# Nanobody design against a Xanthomarina prophage protein

The starting design was a nanobody (VHH) modelled against a prophage protein from Xanthomarina. It sat along a target helix, with CDR3 reaching over to the neighboring loops and strands.

Target sequence: MKNLICSLKGHDFKITRRVTDYVNEYQCVQCKKQMSTNENGALTPLTQKQKEINSVLNYIHRKKKRKAAQLTTNY

Starting design: QVQLQESGGGLVQAGGSLRLSCTASGRIDSNYYIGWFRQAPGKEREFVATVRWGDGGTDYADSVKGRFTISRDNAKNTVYLQMNSLKPEDTAVYYCAAIGFDSRSGYKYSFYWGQGTQVTVSS

In silico complex, binder last:
């Protein structure tokens, strides 16, 4: 069902996943449409291709954070 | 612009070995990661291994540690995945990927996939 509220007022996107410091996944609270930050910083539909990209970005991001934390945890 | 060419896939019996190659066209900056991902039928594409171009640092998925080795040859602009002790569960299309981050912009990235090479491990 196409959501009439989204047609009249536009989408209300909320972050559903932080992929990196700058790349996020979003979902509209009304119609549940899913979006992601793309490589240029704009929002794009969260396609399967973009999910695959985001998983790789998130993995590298988490790896970088773990390495940085290990360097700072020495007493 | 980076283009990636995979090779080396094929059919092998369980316990066997294969070596995949991924040759990149164009300049690879030191901040790029080049690696392998795989997708079995009906499953999501999953991480296998990466190497950081600048320092050669490697990383592996837990499911392949000790069996697979990623390496690079800077002179040939090529990344290799040596796959030993292959299992039927390793059957998938293997994709090479190149991931770069723009050092001037915190949100820009570059991401390139190869076309994939089929690896089939028979029991």
């Amino acid at each position: 069902m196409k959501n009439l509220i989204c047609s009249l007022k536009g989408h209300d996107f909320k972050i559903t996943r932080r992929v990196t410091d700058y790349v996020n996944e979003y979902q509209c609270v009304q119609c549940k449409k899913q979006m992601s930050t793309n490589e240029n910083g704009a929002l794009t539909p969260l396609t399967q291709k973009q999910k695959e990209i985001n998983s790789v970005l998130n993995y590298i991001h988490r790896k970088k954070k773990r390495k940085a934390a290990q360097l700072t945890t020495n007493y | 612009q980076v283009q990636l060419q995979e090779s080396g896939g094929g059919l092998v019996q369980a316990g066997g070995s294969l070596r995949l190659s991924c040759t990149a066209s164009g300049r690879i900056d030191s901040n790029y990661y080049i690696g392998w991902f795989r997708q079995a039928p009906g499953k999501e594409r999953e991480f296998v291994a990466t190497v950081r171009w600048g320092d050669g640092g490697t990383d592996y998925a837990d499911s392949v540690k000790g069996r697979f080795t990623i390496s690079r040859d800077n002179a040939k602009n090529t990344v290799y995945l040596q796959m030993n002790s292959l299992k039927p569960e390793d059957t998938a299309v293997y994709y090479c990927a190149a991931i770069g981050f723009d050092s001037r912009s915190g949100y820009k990235y570059s991401f390139y996939w190869g076309q994939g090479t089929q690896v089939t491990v028979s029991s």

Numbering is sequential along each chain rather than by an antibody scheme, and residues belong to the binder unless assigned to the target. All structures and effects came from computation, and none was measured in the laboratory.

Tyr33, Phe37, Phe47, Ile99, Phe101 and Phe111 covered a hydrophobic stretch of the helix formed by target Ile53, Val56, Leu57, Tyr59 and Ile60. Tyr109 lay between this helix and target Val23, Asn38 and Glu39, while Tyr107 rested on the target's loops. Salt bridges joined Arg45 to target Glu52 and Asp59 to target Lys63.

Step 1. Tyr107Val, in CDR3, gave a better predicted binder and became the current lead. The tyrosine had lain against target Tyr22, Asn40 and Gly41, whereas valine only grazed target Glu39. Its neighbor Lys108, however, gained contact with target Tyr22 and Glu39, including a backbone-to-backbone hydrogen bond with the latter. The smaller side chain may have let the loop settle closer, outweighing Asp59's lost packing against target Tyr59.

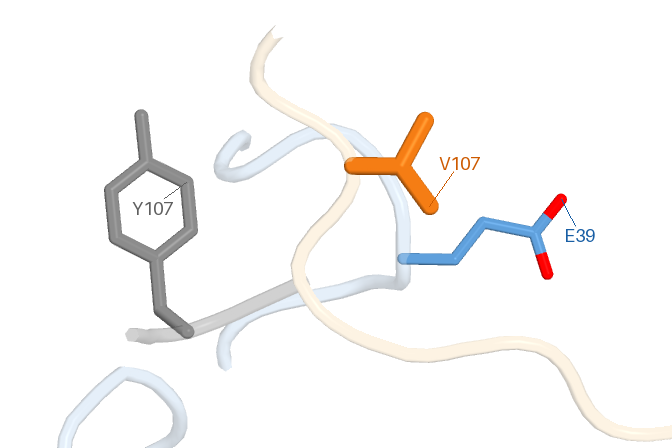
Tyr107Val near target Glu39, with the earlier binder superposed on the new pose, the old side chain in gray, the new one in orange and the target residue in blue. The close-ups each come from a single predicted structure, whose polar contacts are dashed; the text counts only contacts that most of the models share.

Step 2. Phe101Ile, also in CDR3, was computed to be favorable and was kept. Phenylalanine had touched target Thr20, Leu57 and Ile60, and isoleucine sat against target Ile60 and His61. A compact, branched hydrophobic group probably suited the helix surface better than a flat ring.

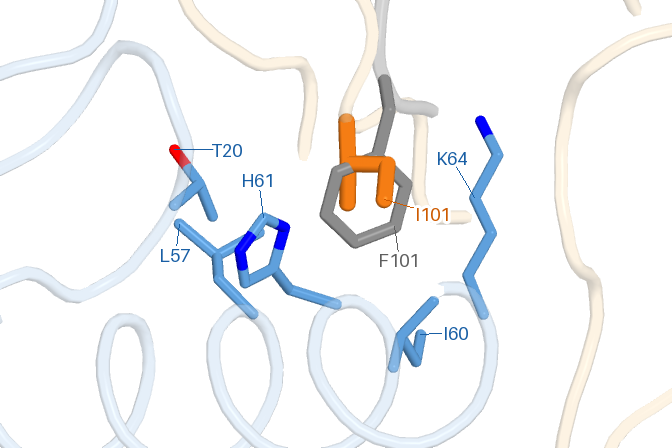
Phe101Ile among target Thr20, Leu57, Ile60 and His61.

Step 3. With Lys108Tyr, predicted binding was greatly reduced, and the current lead stood. The CDR3 lysine had run along target Tyr22, Glu39 and Gly41 while making its backbone hydrogen bond. The variant could not be placed reliably, so a poor fit of the rigid ring is only a possible explanation.

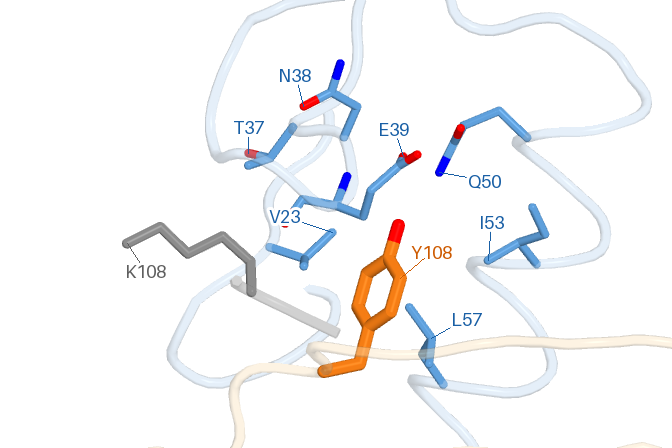
Lys108Tyr superposed on the earlier design's pose, with target Val23, Asn38 and Glu39.

Step 4. Phe111Asp made a much poorer predicted binder and was dropped. This CDR3 ring had covered target Ile53 and Val56, and no dependable complex was found without it. Aspartate presumably removed that cover and put a charge beside nonpolar side chains that could not compensate for its loss of water.

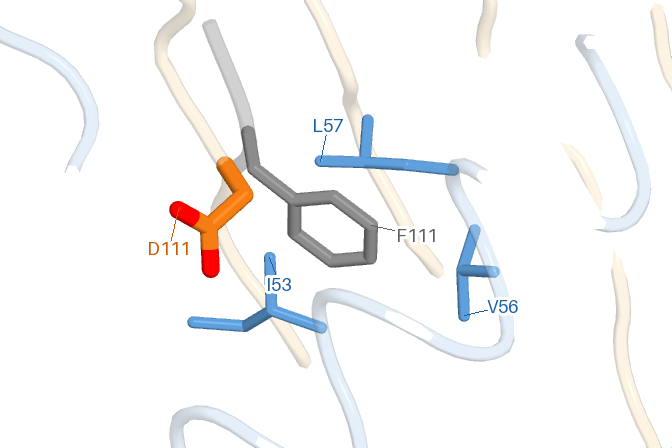
Phe111Asp beside target Ile53, Val56 and Leu57.

Step 5. Asp59Pro/Ile101Leu was computed to be unfavorable and was not kept. In CDR2, the salt bridge from Asp59 to target Lys63 gave way to a glancing proline contact. Leu101 still met target Ile60 and His61 and added target Leu57. The lost charge pair seems the likelier cause, although neither replacement was tried alone.

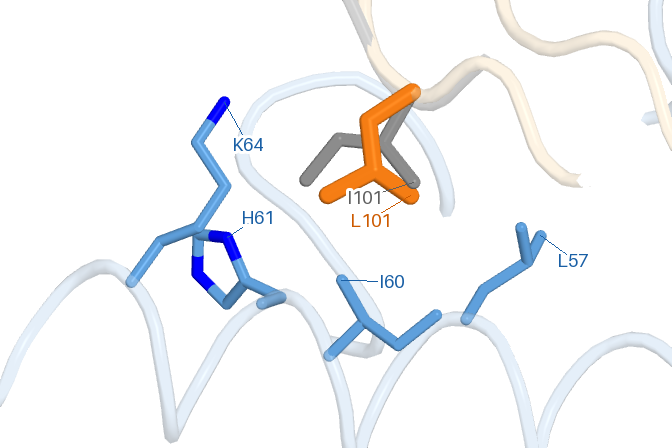
Ile101Leu with target Leu57, Ile60, His61 and Lys64.

Step 6. Tyr33Asp/Arg52Asp improved predicted binding, and both replacements entered the current lead. In CDR1, Asp33 retained the tyrosine's contact with target Ile60 and added salt bridges to target Lys63 and Lys64. In CDR2, where Arg52 had lacked a consistent partner, Asp52 paired with target Lys64 and Lys67. Thr50 also gained a hydrogen bond to target Lys63, while Asp102 lost its bridge to target Lys64. Together, the new acids probably complemented this lysine-rich end of the helix.

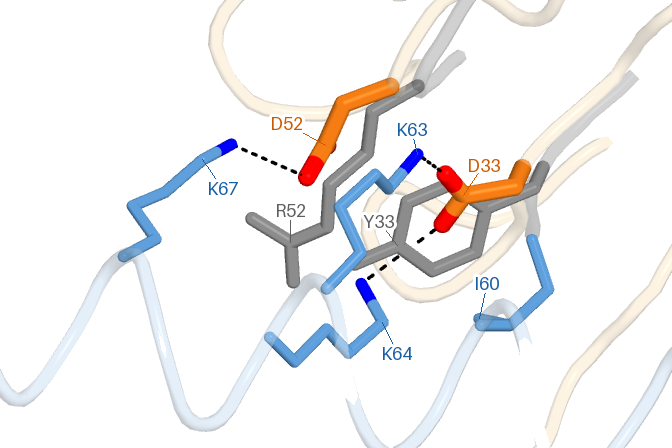
Tyr33Asp/Arg52Asp with target Ile60, Lys63, Lys64 and Lys67.

Step 7. Tyr109Asn was computed to be strongly unfavorable and was discarded. The CDR3 tyrosine had nestled among target Val23, Asn38, Glu39, Ile53 and Leu57 and hydrogen-bonded to target Gln50. The variant had no well-defined position on the target. Asparagine can form hydrogen bonds too, but it was probably too short and polar to fill this site.

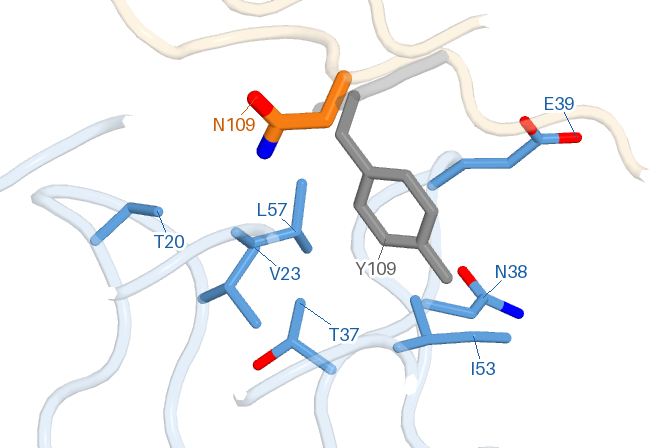
Tyr109Asn among target Val23, Asn38, Glu39, Ile53 and Leu57.

Step 8. Asp33Phe/Ile101Met/Tyr109Val was a far poorer predicted binder, leaving the current lead in place. It removed the acid paired with target Lys63 and Lys64, the isoleucine lying along the helix and the ring beside target Val23. No trustworthy model of the complex emerged. Step 7 suggests that losing Tyr109 could have been enough, but the effects could not be separated.

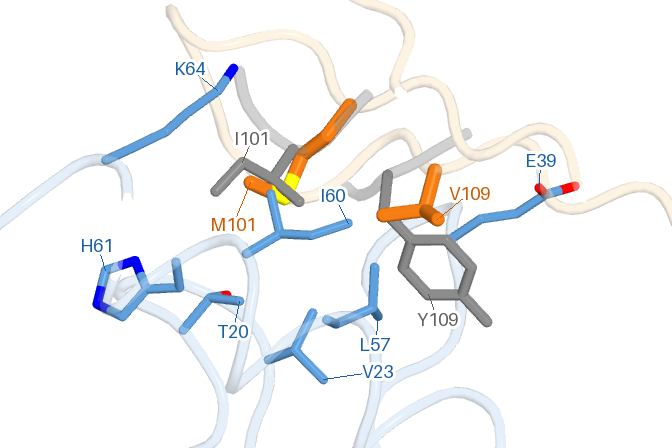
Ile101Met and Tyr109Val with target Val23, Glu39, Leu57, Ile60 and His61.

Step 9. After Gly57Trp, predicted binding was improved, and the replacement was carried forward. The CDR2 glycine had made no lasting contact. Tryptophan leaned against target Lys67 and Gln70 and formed a backbone hydrogen bond with target Lys63. Its broad ring likely extended the interface by covering the hydrocarbon portions of these long polar side chains.

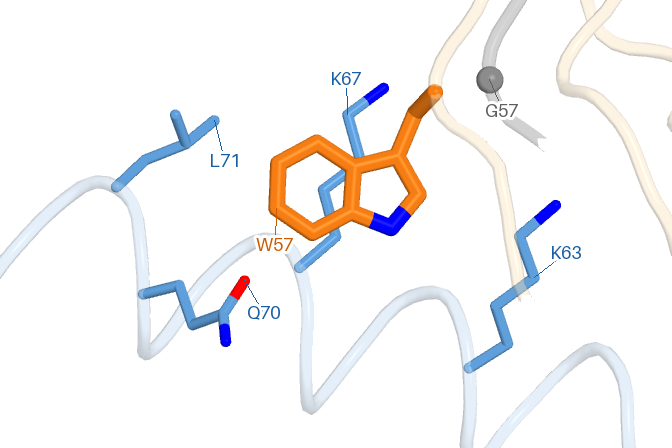
Gly57Trp near target Lys63, Lys67, Gln70 and Leu71.

Step 10. Asp52Lys/Ile99Tyr/Tyr109Asp sharply reduced predicted binding and was not retained. Asp52 had paired with target Lys64 and Lys67, Ile99 in CDR3 had touched target Val56 and Ile60, and Tyr109 had filled the site beside the helix. The variant's placement was too uncertain to read contacts from. Charge repulsion, crowding and the missing Tyr109 ring could each have contributed.

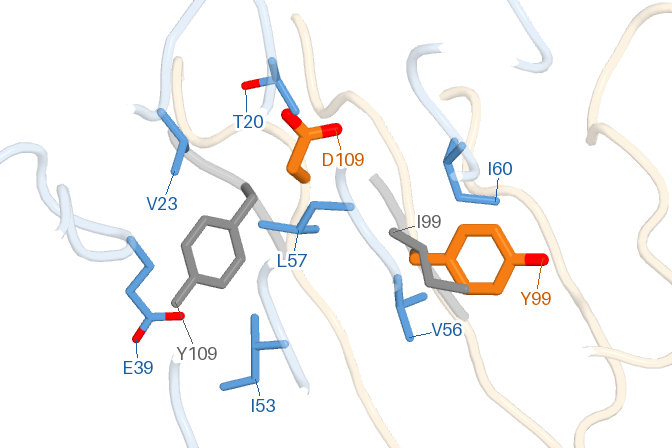
Ile99Tyr and Tyr109Asp superposed on the earlier design's pose, with target Val23, Ile53, Val56, Leu57 and Ile60.

Step 11. Phe111His produced a much poorer predicted binder and was set aside. Histidine stayed on target Val56 but lost target Ile53, and the nanobody shifted. Phe37 moved from target Val56 to target Tyr59, while Asp33 gave up target Ile60 and Lys64 for new contacts with target Tyr59 and Lys63. A smaller, more polar ring apparently could not hold the binder in its place along the helix.

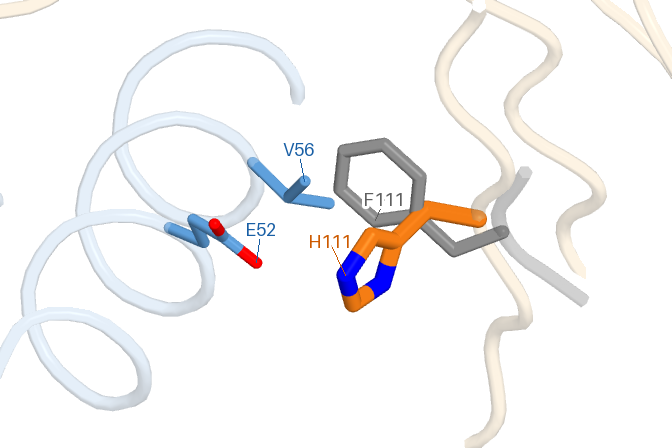
Phe111His near target Glu52 and Val56, with the earlier binder superposed on the new pose.

Step 12. Asn31Pro/Lys108Thr was computed to be unfavorable, so the current lead remained. In CDR1, proline lost the asparagine's faint contact with target Lys64. Thr108 preserved the backbone pairing with target Glu39 and added hydrogen bonds to the backbone of target Asn38, Glu39 and Gly41. These contacts did not explain the decline, which could have come from either replacement.

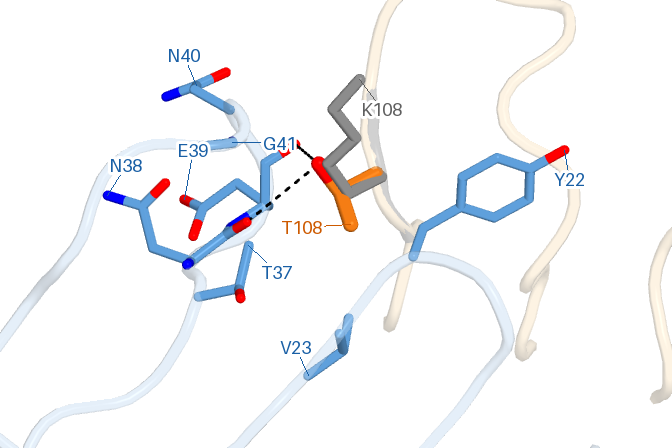
Lys108Thr with target Tyr22, Val23, Asn38, Glu39 and Gly41.

Step 13. With Ile101His, predicted binding was reduced by a wide margin, and isoleucine stayed. In the current lead it reached target Thr20, Leu57, Ile60, His61 and Lys64, of which histidine kept only Ile60. As in step 2, a flat ring seemed to fit less well here, and histidine's polarity may have added to the cost.

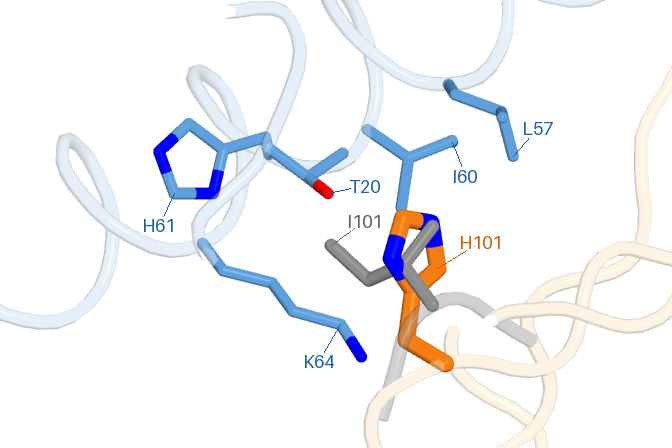
Ile101His among target Thr20, Leu57, Ile60, His61 and Lys64.

Step 14. Asp52Phe/Asp55Gln/Asp102Tyr was a better predicted binder and became the current lead. Position 52 traded its salt bridges for packing against target Tyr59, Ile60, Lys63 and Lys64. Nearby in CDR2, position 55 lost its bridge to target Lys67, and in CDR3, Tyr102 brushed target Tyr22 where aspartate had had no regular partner. Elsewhere, Arg45 and Asp59 regained their starting salt bridges and Tyr109 gained a hydrogen bond to the backbone of target Glu39, while Asp33, Thr50 and Trp57 lost polar links to target Lys63. The new aromatic packing may have outweighed the lost charge pairs, but no variant isolated it.

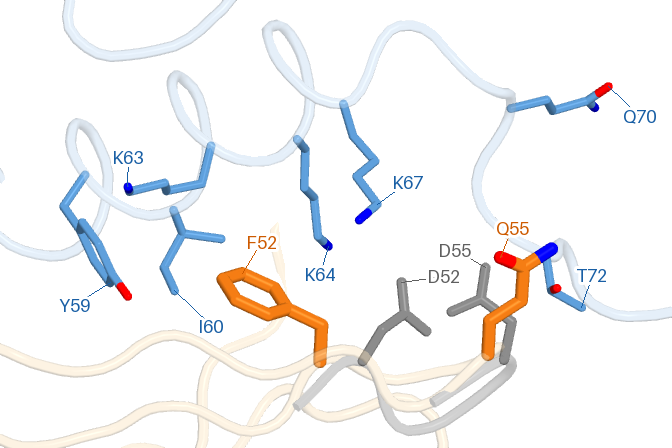
Asp52Phe and Asp55Gln with target Tyr59, Ile60, Lys63, Lys64 and Lys67.

Step 15. Asp33Phe/Phe111Ile was computed to be highly unfavorable and was dropped. Phe33 touched target Ile60 and Lys64 but could not form the aspartate's salt bridge, and Ile111 scarcely reached target Ile53 and Val56. Also lost were the links from Arg45, Thr50 and Phe52 to target Glu52, Tyr59 and Lys63, respectively. Position 111 may need reach as well as hydrophobicity, though the change at position 33 left this uncertain.

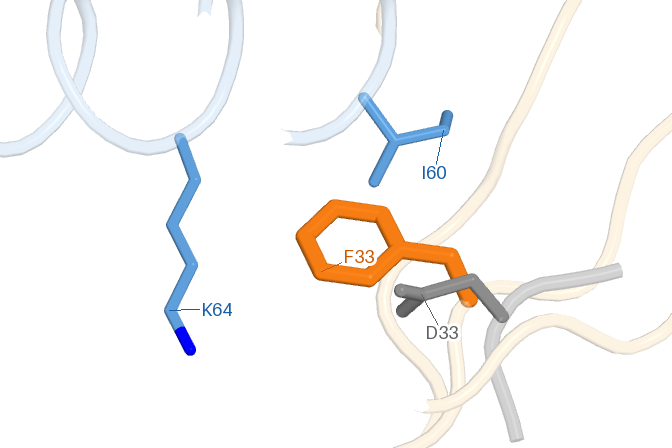
Asp33Phe beside target Ile60 and Lys64.

Step 16. Trp57Gln gave a poorer predicted binder, and tryptophan was retained. The ring had spanned target Lys63 and Lys67, whereas glutamine met only the latter. Phe52 lost its packing against target Lys64, Asp59 its packing against target Lys63, and Tyr109 its hydrogen bond to target Glu39. The large ring may therefore have helped to steady the wider interface.

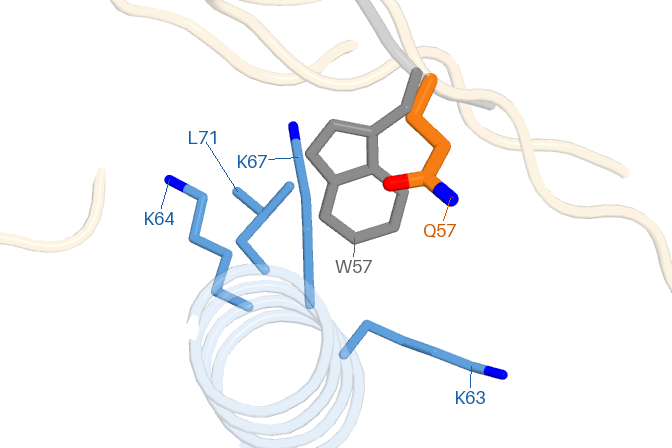
Trp57Gln near target Lys63, Lys64, Lys67 and Leu71.

Step 17. Phe111Gln greatly reduced predicted binding and was discarded. With the ring over target Ile53 and Val56 gone, no convincing arrangement of the complex was found. Because glutamine is neutral, the result suggested that the loss of hydrophobic cover was damaging even without the charge introduced in step 4.

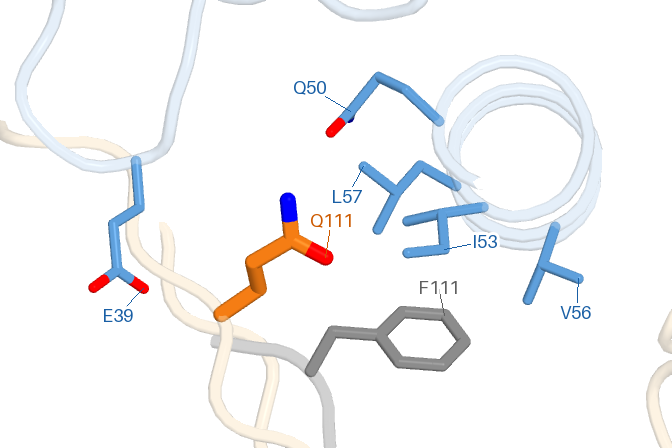
Phe111Gln with target Gln50, Ile53, Val56 and Leu57.

Step 18. Ser103Lys left predicted binding essentially unchanged and was not adopted. Both residues rested against target Tyr22 from CDR3, and the lysine variant added a backbone hydrogen bond to it. That bond brought no evident benefit, perhaps because it merely replaced one with water.

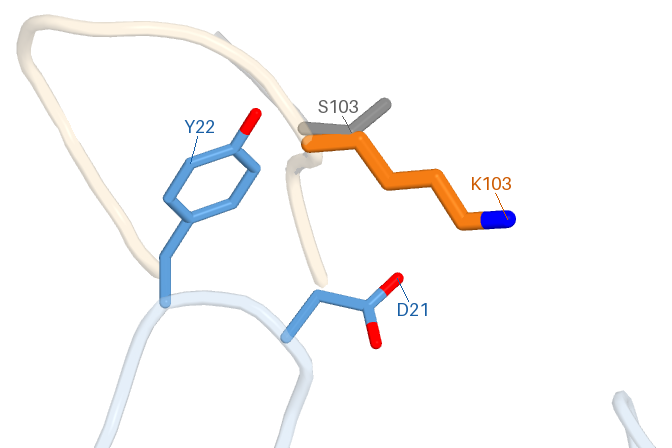
Ser103Lys beside target Asp21 and Tyr22.

The best design overall was the one from step 14, a far better predicted binder than the start, with a confidently modelled interface. Relative to the starting design it carried Tyr33Asp/Arg52Phe/Asp55Gln/Gly57Trp/Phe101Ile/Asp102Tyr/Tyr107Val.

Final design: QVQLQESGGGLVQAGGSLRLSCTASGRIDSNYDIGWFRQAPGKEREFVATVFWGQGWTDYADSVKGRFTISRDNAKNTVYLQMNSLKPEDTAVYYCAAIGIYSRSGVKYSFYWGQGTQVTVSS

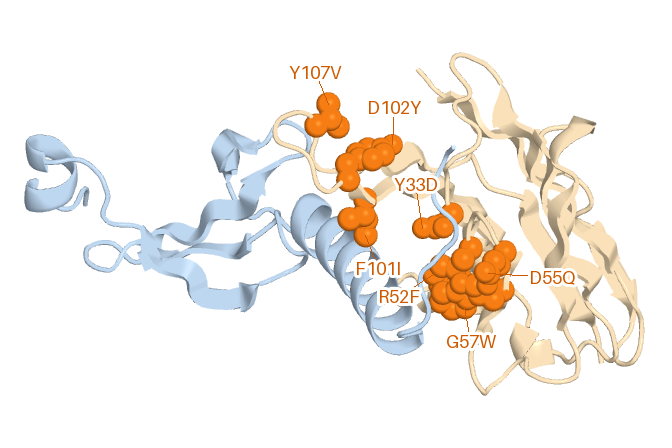
The whole final complex, with the target in pale blue, the binder in pale orange and the side chains that differ from the start as orange spheres.

Against this target, the predictions favored hydrophobic cover for the helix: Phe111 over target Ile53 and Val56, a branched aliphatic Ile101 at target Leu57, Ile60 and His61, and Tyr109 filling the adjacent site while hydrogen-bonding to target Gln50. Phe37, Phe47 and Ile99 completed this surface. At the target's loops, they favored a small residue at position 107 next to Lys108, whose backbone paired with target Glu39.

Around target Lys63, Lys64 and Lys67, the predictions favored a mixture of acids, Asp33 and Asp59, and broad aromatic rings, Phe52 and Trp57, although only position 57 was tested alone. They weighed against smaller or polar replacements at positions 109 and 111, rings at 101, tyrosine at 108 and glutamine at 57. Extra hydrogen bonds were not in themselves a dependable sign of better predicted binding.